# Reading side-chain swaps in a minibinder for HybE

The starting design was a 68-residue minibinder with three helices, modelled against the [NiFe]-hydrogenase assembly chaperone HybE from Sedimenticola.

Target sequence, possibly a single domain: MTFPAFYSNSPAEQITQAFRQIEQNQMQGLPVCNELLTTEVIGLTRFNECWVGALITPWTLQLIMLPASAEAEQLEEGDHRAYEFPQGKVVFMTTENDALGPYQSCGLMSPLHSFESQEQIRQTATEVMELMFQPPAESEEKQSVQVAMPGRLDIDREAKSSEKKSGTRRDFLRGALK

Starting binder: STQFELEYALYYIGLAASNPSNYAEKAVKIAKEVLELAKKDGDVDQEDVDELRQSKEDWEAFLKRKNQ

Predicted structure:
């Protein structure tokens, strides 16, 4: 499979088709899948040198980020990076897809059995994207949407520094859910 | 710390959700190891432990079907 180094136009259709292949060829029928849901990209927009949006599949809700220009950071599999959004720091992990190439992902929720319709999860994903681009409310706390793993390209459990995380996926979603 | 190991395991669960065929096996292996550590250490976020256990089972089902 070949894929471009970056996407100068919105890659929403390419993302949708790549994950529908996973849905159809790998995931269909598994208990982790909510059969009421289908793959959909929500709120994909430019952020710095990247496209960022929410990706719904039957088994997960995630943030996805793809390079939008030649100036986008080089991605290395197994890496993670924090990006400063208006709401706060969001940590993305580098992964890959045969049709998209390397891209970045931040998992938000899995499984999705609490959703009763595509419209319900579409609304949640829309609210997540809106929240991410708003500054924090009256308090100046920024949220961390995913655990940061500082300084490691090759994850090695022996090399833990002392830190402990805060601001989990559940906390961020609680602000957008309900 | 064991809490750091839990977060590390959940990181790989996230990768499996994004790229099941490439990461499900490693995510399950790591989840098994970390769940054993969590049995020995009560100073952990129990919601993370419950999430990891359920996710391990979900991805084990994926692997069993893939291997058929």
């Amino acid at each position: 499979m070949t894929f471009p180094a970056f996407y100068s136009n919105s890659p929403a259709e390419q993302i949708t088709q790549a994950f529908r292949q996973i849905e159809q060829n790998q995931m269909q029928g598994l208990p982790v899948c909510n059969e009421l849901l289908t793959t959909e990209v929500i709120g994909l927009t430019r952020f710095n040198e990247c496209w960022v949006g929410a990706l719904i599949t039957p088994w997960t809700l995630q943030l996805i980020m793809l390079p939008a220009s030649a100036e986008a950071e080089q991605l290395e599999e197994g890496d993670h990076r924090a990006y400063e959004f208006p709401q706060g720091k969001v940590v993305f992990m580098t992964t890959e897809n045969d049709a998209l190439g390397p891209y970045q992902s931040c998992g938000l929720m899995s499984p999705l059995h609490s959703f009763e319709s595509q419209e319900q999860i579409r609304q949640t994903a829309t609210e997540v994207m809106e929240l991410m681009f708003q500054p924090p409310a009256e308090s100046e706390e920024k949220q961390s949407v995913q655990v940061a793993m500082p300084g490691r390209l090759d994850i090695d459990r022996e090399a833990k520094s002392s830190e402990k995380k805060s601001g989990t996926r559940r906390d961020f979603l609680r602000g957008a859910l309900k | 710390s064991t809490q750091f190991e839990l977060e590390y395991a959940l990181y790989y669960i996230g990768l499996a959700a994004s790229n099941p065929s490439n990461y499900a096996e490693k995510a399950v292996k790591i989840a098994k190891e970390v769940l054993e550590l969590a049995k020995k250490d009560g100073d952990v976020d129990q919601e993370d432990v419950d999430e990891l256990r359920q996710s391990k089972e979900d991805w084990e089902a994926f692997l069993k079907r893939k291997n058929q």

All structures and outcomes here came from computational predictions assessed at the interface, and none was measured.

Along the binder's first helix, Phe4 rested on target Lys160, and Tyr11 on target Met93 and Met149. Around the turn into the second helix, binder residues 17 to 23 formed hydrogen bonds with target residues including Gln26, Trp59, Glu77 and Glu96. The third helix presented acidic side chains to target Arg169, Arg170 and Arg174. Farther along, binder Trp59 and Phe62 lay on a hydrophobic patch around target Met27, Leu30 and Trp59.

## Step 1: Y23R

The swap Y23R, in the second helix, was predicted to weaken binding sharply relative to the starting design. Binder Tyr23 had hydrogen-bonded to target Glu77. Arginine might seem a natural partner for glutamate, but the variant could not be placed reliably on the target, so its contacts were unknown. The aromatic ring may have supplied a fit that a flexible cation could not.

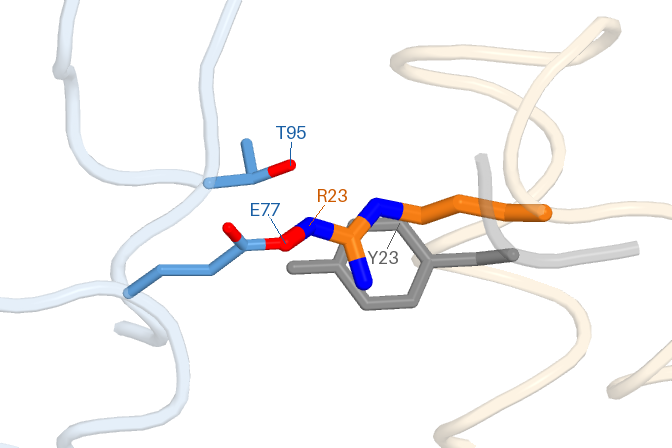
Y23R beside target Glu77 and Thr95, with the old side chain in gray, the new one in orange and target residues in blue. The close-ups each come from a single predicted structure, whose polar contacts are dashed; a bond that most other predictions lack is treated as absent in the text.

## Step 2: Y12L

Y12L, in the first helix, was predicted to diminish binding. Neither side chain held a consistent contact with the target, yet the binder shifted. Its Tyr11 left target Met149, its Asn22 lost the hydrogen bond to target Glu96, and its Asp48 lost the salt bridge to target Arg170. Binder Tyr12 may have helped position the helices, and it was retained.

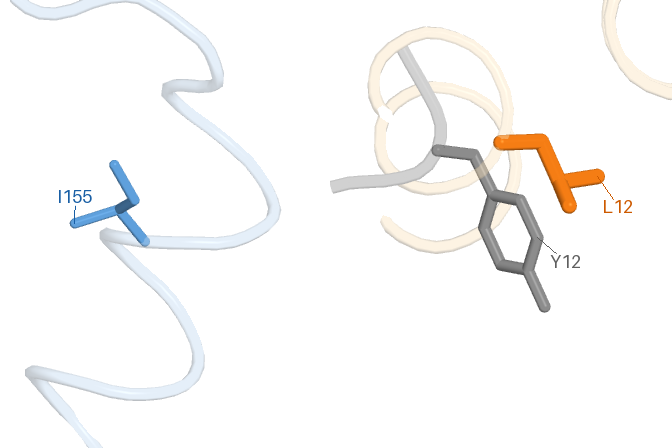
Y12L shown with target Ile155.

## Step 3: N22K

In the second helix, N22K was predicted to strengthen binding. Binder Asn22 had hydrogen-bonded to target Glu96, whereas lysine lay against that glutamate and formed a salt bridge with it. Binder Ser18 also gained packing and a hydrogen bond with target Thr95. A long, positively charged side chain probably suited this acidic spot better than a short amide. This variant became the current lead.

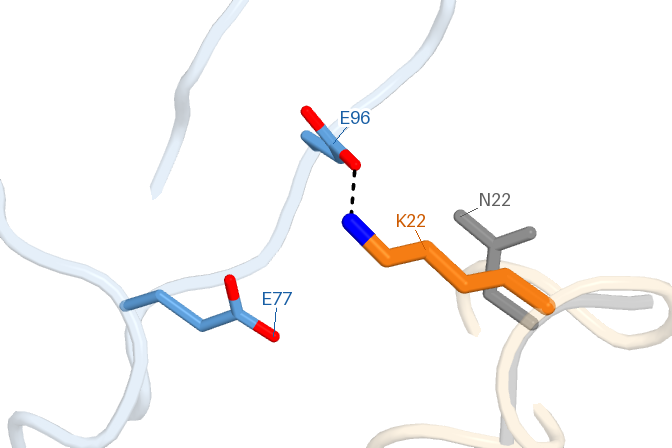
N22K with target Glu77 and Glu96.

## Step 4: E47L

Applied to the Lys22 design, E47L was predicted to be damaging. Binder Glu47, early in the third helix, had formed a salt bridge with target Arg174, and leucine found no lasting partner. The binder moved, bringing its Ala61 against target Pro31. That contact apparently did not make up for replacing an acidic side chain with a hydrophobic one near the target's arginines.

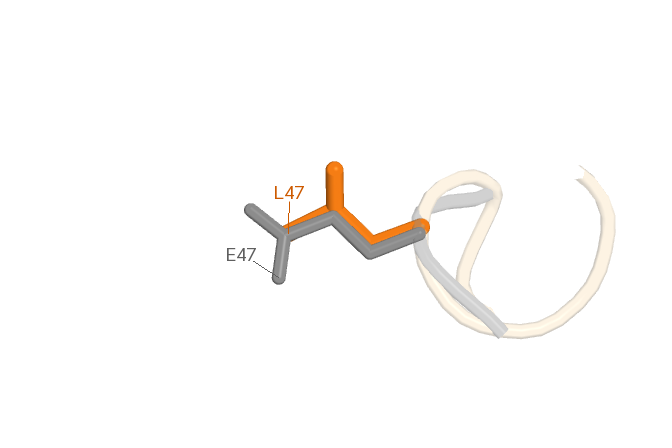
E47L with the old binder overlaid on the new pose and no target residue near enough to draw.

## Step 5: S21D

Predicted binding weakened with S21D, near the start of the second helix. Aspartate kept serine's backbone hydrogen bond to target Gln26 and added packing against it. However, binder Ser18 lost its backbone hydrogen bond to target Tyr103, and binder Lys22 no longer lay against target Glu96. The extra bulk or charge may have disturbed these neighbors.

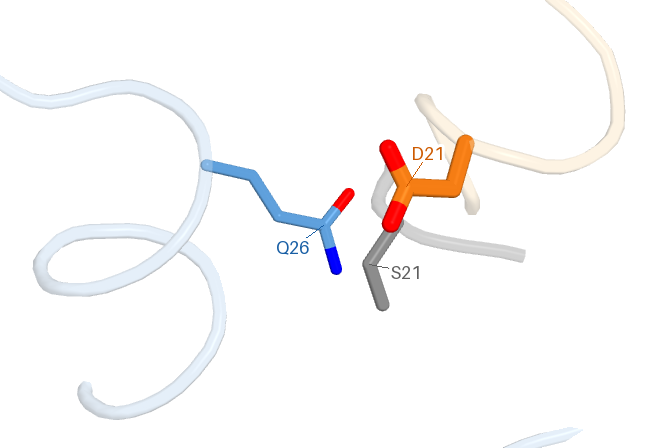
S21D next to target Gln26.

## Step 6: S21T

S21T, at the same position, was predicted to be severely damaging. Threonine preserved the backbone hydrogen bond to target Gln26 and made a further hydrogen bond to that residue, so the contacts did not explain the result. Both replacements were larger than serine, suggesting a preference for a small residue here. The current lead kept Ser21.

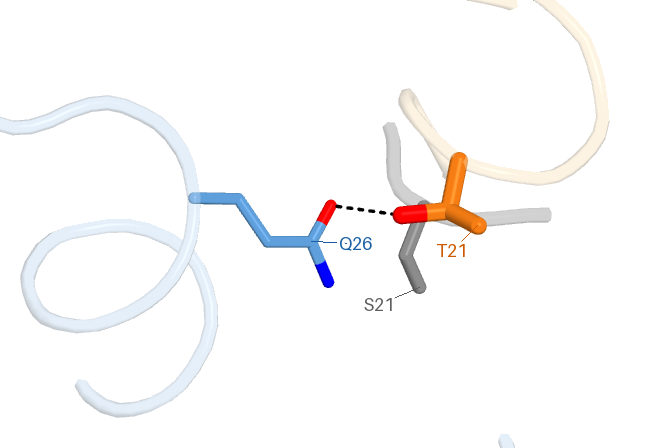
S21T next to target Gln26.

## Step 7: A61G

In the third helix, A61G was predicted to diminish binding greatly. Alanine and glycine each only grazed target Leu30, but the binder repositioned and its Ser18 lost the hydrogen bond to target Thr95. Glycine makes a backbone more flexible, so it plausibly loosened the helix that carried binder Trp59 and Phe62.

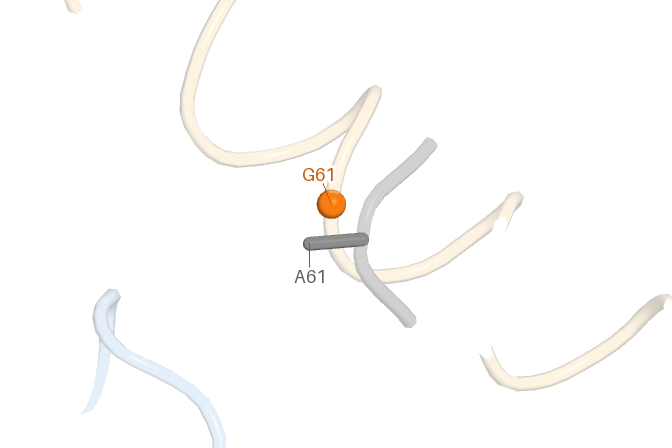
A61G, with no target residue close enough to be shown.

## Step 8: K22I

The swap K22I was predicted to weaken binding substantially. Isoleucine gave up lysine's salt bridge and scarcely reached target Glu96. Binder Ser18 also parted from target Thr95, and binder Ser21 lost its backbone hydrogen bond to target Gln26. New packing elsewhere, including binder Trp59 against target Val32, did not compensate. Together with step 3, this suggested that charge and reach mattered at position 22, and lysine stayed.

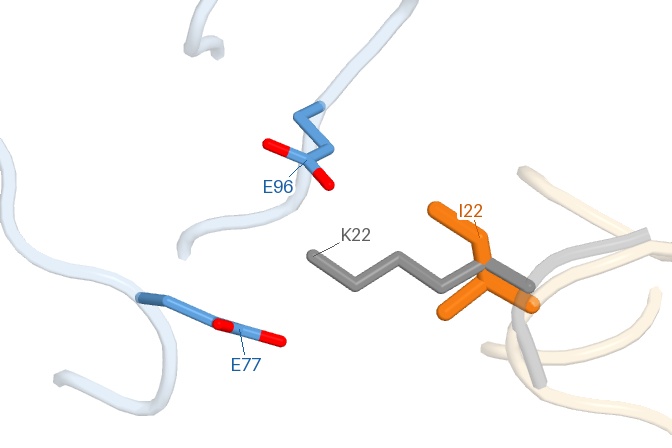
K22I with target Glu77 and Glu96.

## Step 9: T2V

T2V, at the beginning of the first helix, was predicted to be damaging. Neither residue engaged the target steadily, leaving no explanation in the contacts. A threonine hydroxyl can stabilize the start of a helix, but that role was only a possibility here.

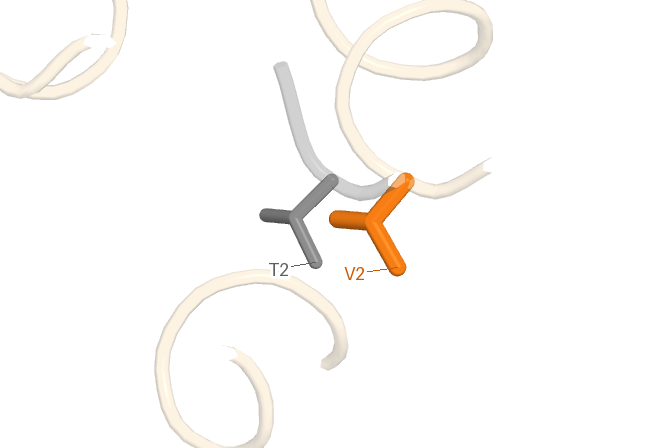
T2V, with no target residue within drawing range.

## Step 10: S55K

S55K, midway along the third helix, was predicted to boost binding. Binder Ser55 had no stable partner, while the longer lysine reached a target loop and settled against Ser110. Binder Glu51 lost its salt bridge to target Arg169, but the added reach appeared to be worth more. The current lead now carried N22K and S55K.

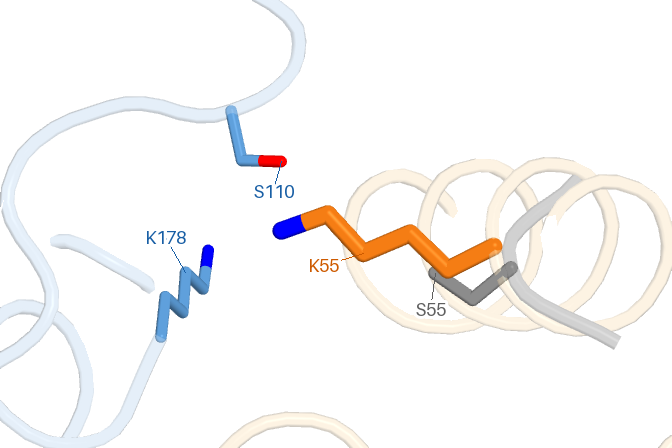
S55K with target Ser110 and Lys178.

## Step 11: E47W

With E47W, predicted binding diminished. In the current lead, binder Glu47 no longer had a persistent target contact, and tryptophan made none either, although binder Tyr11 gained packing against target His80. A broken salt bridge therefore could not account for both this result and step 4. More likely, the position favored a water-friendly or acidic residue over a hydrophobic one.

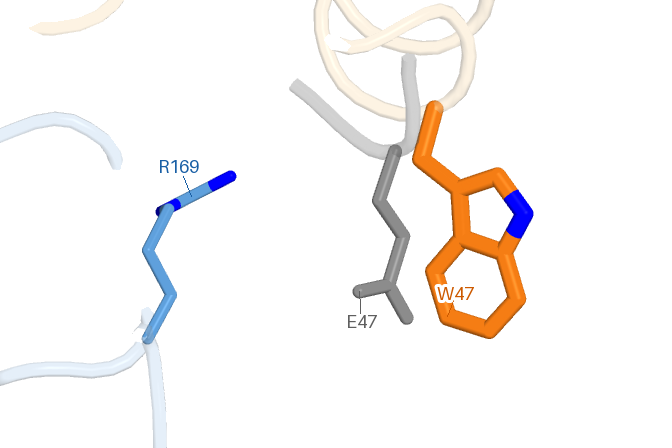
E47W shown with target Arg169.

## Step 12: N19D

N19D, in the loop between the first two helices, was predicted to be highly damaging. Binder Asn19 had hydrogen-bonded to the backbone of target Glu96, but aspartate merely brushed target Gln26. Binder Lys22 and Tyr23 lost, respectively, a salt bridge and a hydrogen bond to target Glu77, and binder Ser18 lost its backbone bond to target Tyr103.

Aspartate resembles asparagine in shape, but its charged side chain cannot donate a hydrogen bond. It was probably also repelled by this acidic part of the target.

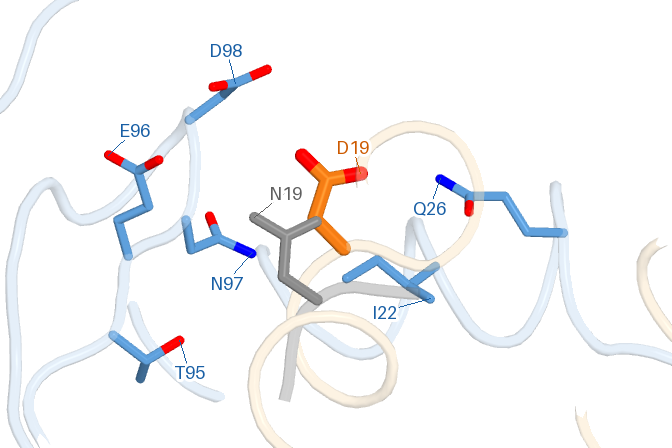
N19D among target Ile22, Gln26, Thr95, Glu96, Asn97 and Asp98.

## Step 13: Y11W

In the first helix, Y11W was predicted to weaken binding. In the current lead, binder Tyr11 lay against target Gly78 and Met93 and hydrogen-bonded to the Gly78 backbone. Tryptophan retained only the Met93 contact, and the binder shifted. The larger ring, lacking a hydroxyl, seemed a poorer match for a site offering both packing and a polar partner.

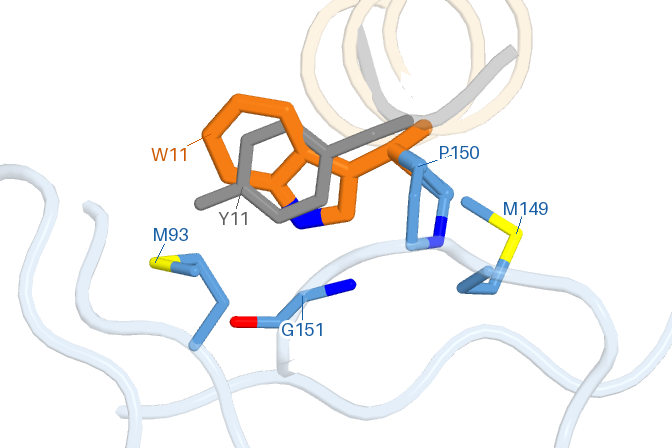
Y11W with target Met93, Met149, Pro150 and Gly151, the old binder overlaid on the new pose.

## Step 14: S18V

At the end of the first helix, S18V was predicted to be advantageous. Binder Ser18 had packed against and hydrogen-bonded to target Thr95, with a backbone bond to target Tyr103. Valine made only light contact with target Gln62, Met93, Thr95, Tyr103 and Ser105.

The binder also resettled. Its Tyr11 traded the target's Gly78 hydrogen bond and Met93 packing for a hydrogen bond to target His80. Binder Asn19 gained a hydrogen bond to target Thr95, binder Tyr23 came to rest on target Met93, and binder Pro20 left target Ile22. The benefit may have come from this rearrangement more than from valine's own contacts. S18V joined the current lead.

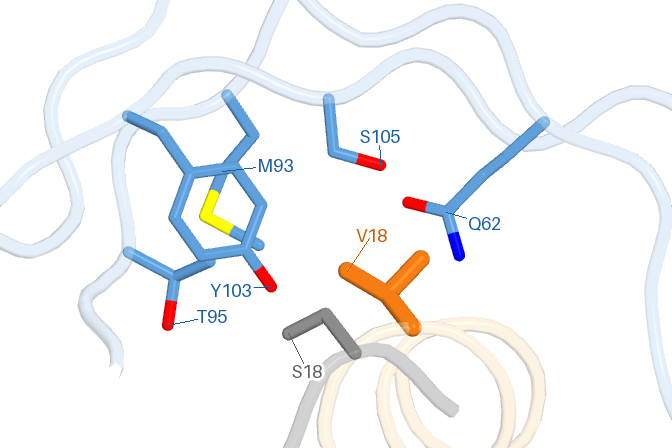
S18V surrounded by target Gln62, Met93, Thr95, Tyr103 and Ser105.

## Step 15: V18Y

V18Y was predicted to diminish binding sharply. Where valine had touched lightly, tyrosine pressed against target Met93, Ser105, Cys106 and Gly107 and hydrogen-bonded to the Gly107 backbone. Binder Tyr23 and Asp48 gained polar contacts with target Thr95 and Arg152, respectively.

However, binder Lys55 lost its hydrogen bond to the backbone of target Ser110, and binder Trp59 came away from target Val32 and Trp59. The bulky ring may have gained its local contacts at the expense of the third helix's fit. Valine was kept.

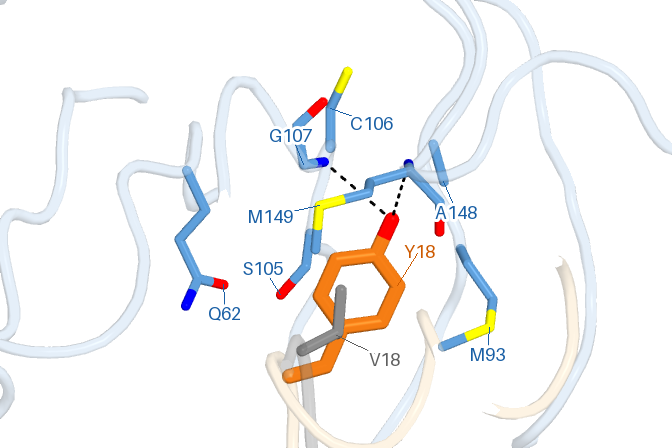
V18Y with target Gln62, Met93, Ser105, Cys106, Gly107, Ala148 and Met149.

## The final design and what HybE favored

The best design combined S18V, N22K and S55K. Its interface was modelled with confidence, and it was predicted to bind far better than the starting design.

Final binder: STQFELEYALYYIGLAAVNPSKYAEKAVKIAKEVLELAKKDGDVDQEDVDELRQKKEDWEAFLKRKNQ

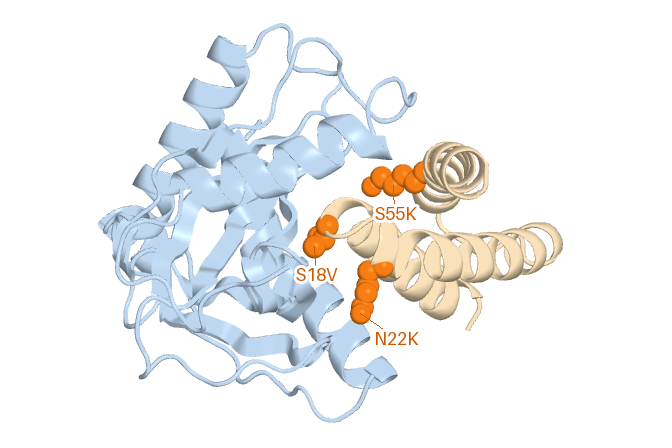
The whole final complex, with the target in pale blue, the binder in pale orange and side chains that differ from the start as orange spheres.

Around the binder's first turn, the predictions favored hydrogen-bond donors and positive charge facing an acidic target surface. Binder Asn19 bonded to target Thr95 and the Glu96 backbone, binder Lys22 paired with target Glu96, and binder Tyr23 bonded to target Glu77 while resting on Met93. Nearby binder positions did best with compact side chains: valine at 18 and serine at 21. Farther out, the predictions preferred tyrosine at 11, bonding to target His80, and lysine at 55, reaching the backbone of target Ser110.

Binder Pro20, Asp58, Trp59, Phe62 and Arg65 covered the hydrophobic patch formed by target Met27, Leu30, Val32 and Trp59. Binder Ala17 made a backbone hydrogen bond to target Trp59, and binder Phe4 lay against target Arg157 and Ser161. These positions were never swapped, so their ideal side chains remained untested.

The predictions disfavored negative charge at binder position 19, arginine at 23, larger residues at 21, bulky replacement rings at 11 and 18, and hydrophobic swaps at 22 and 47. They also favored keeping binder Thr2, Tyr12 and Ala61, even though these made little direct contact with the target.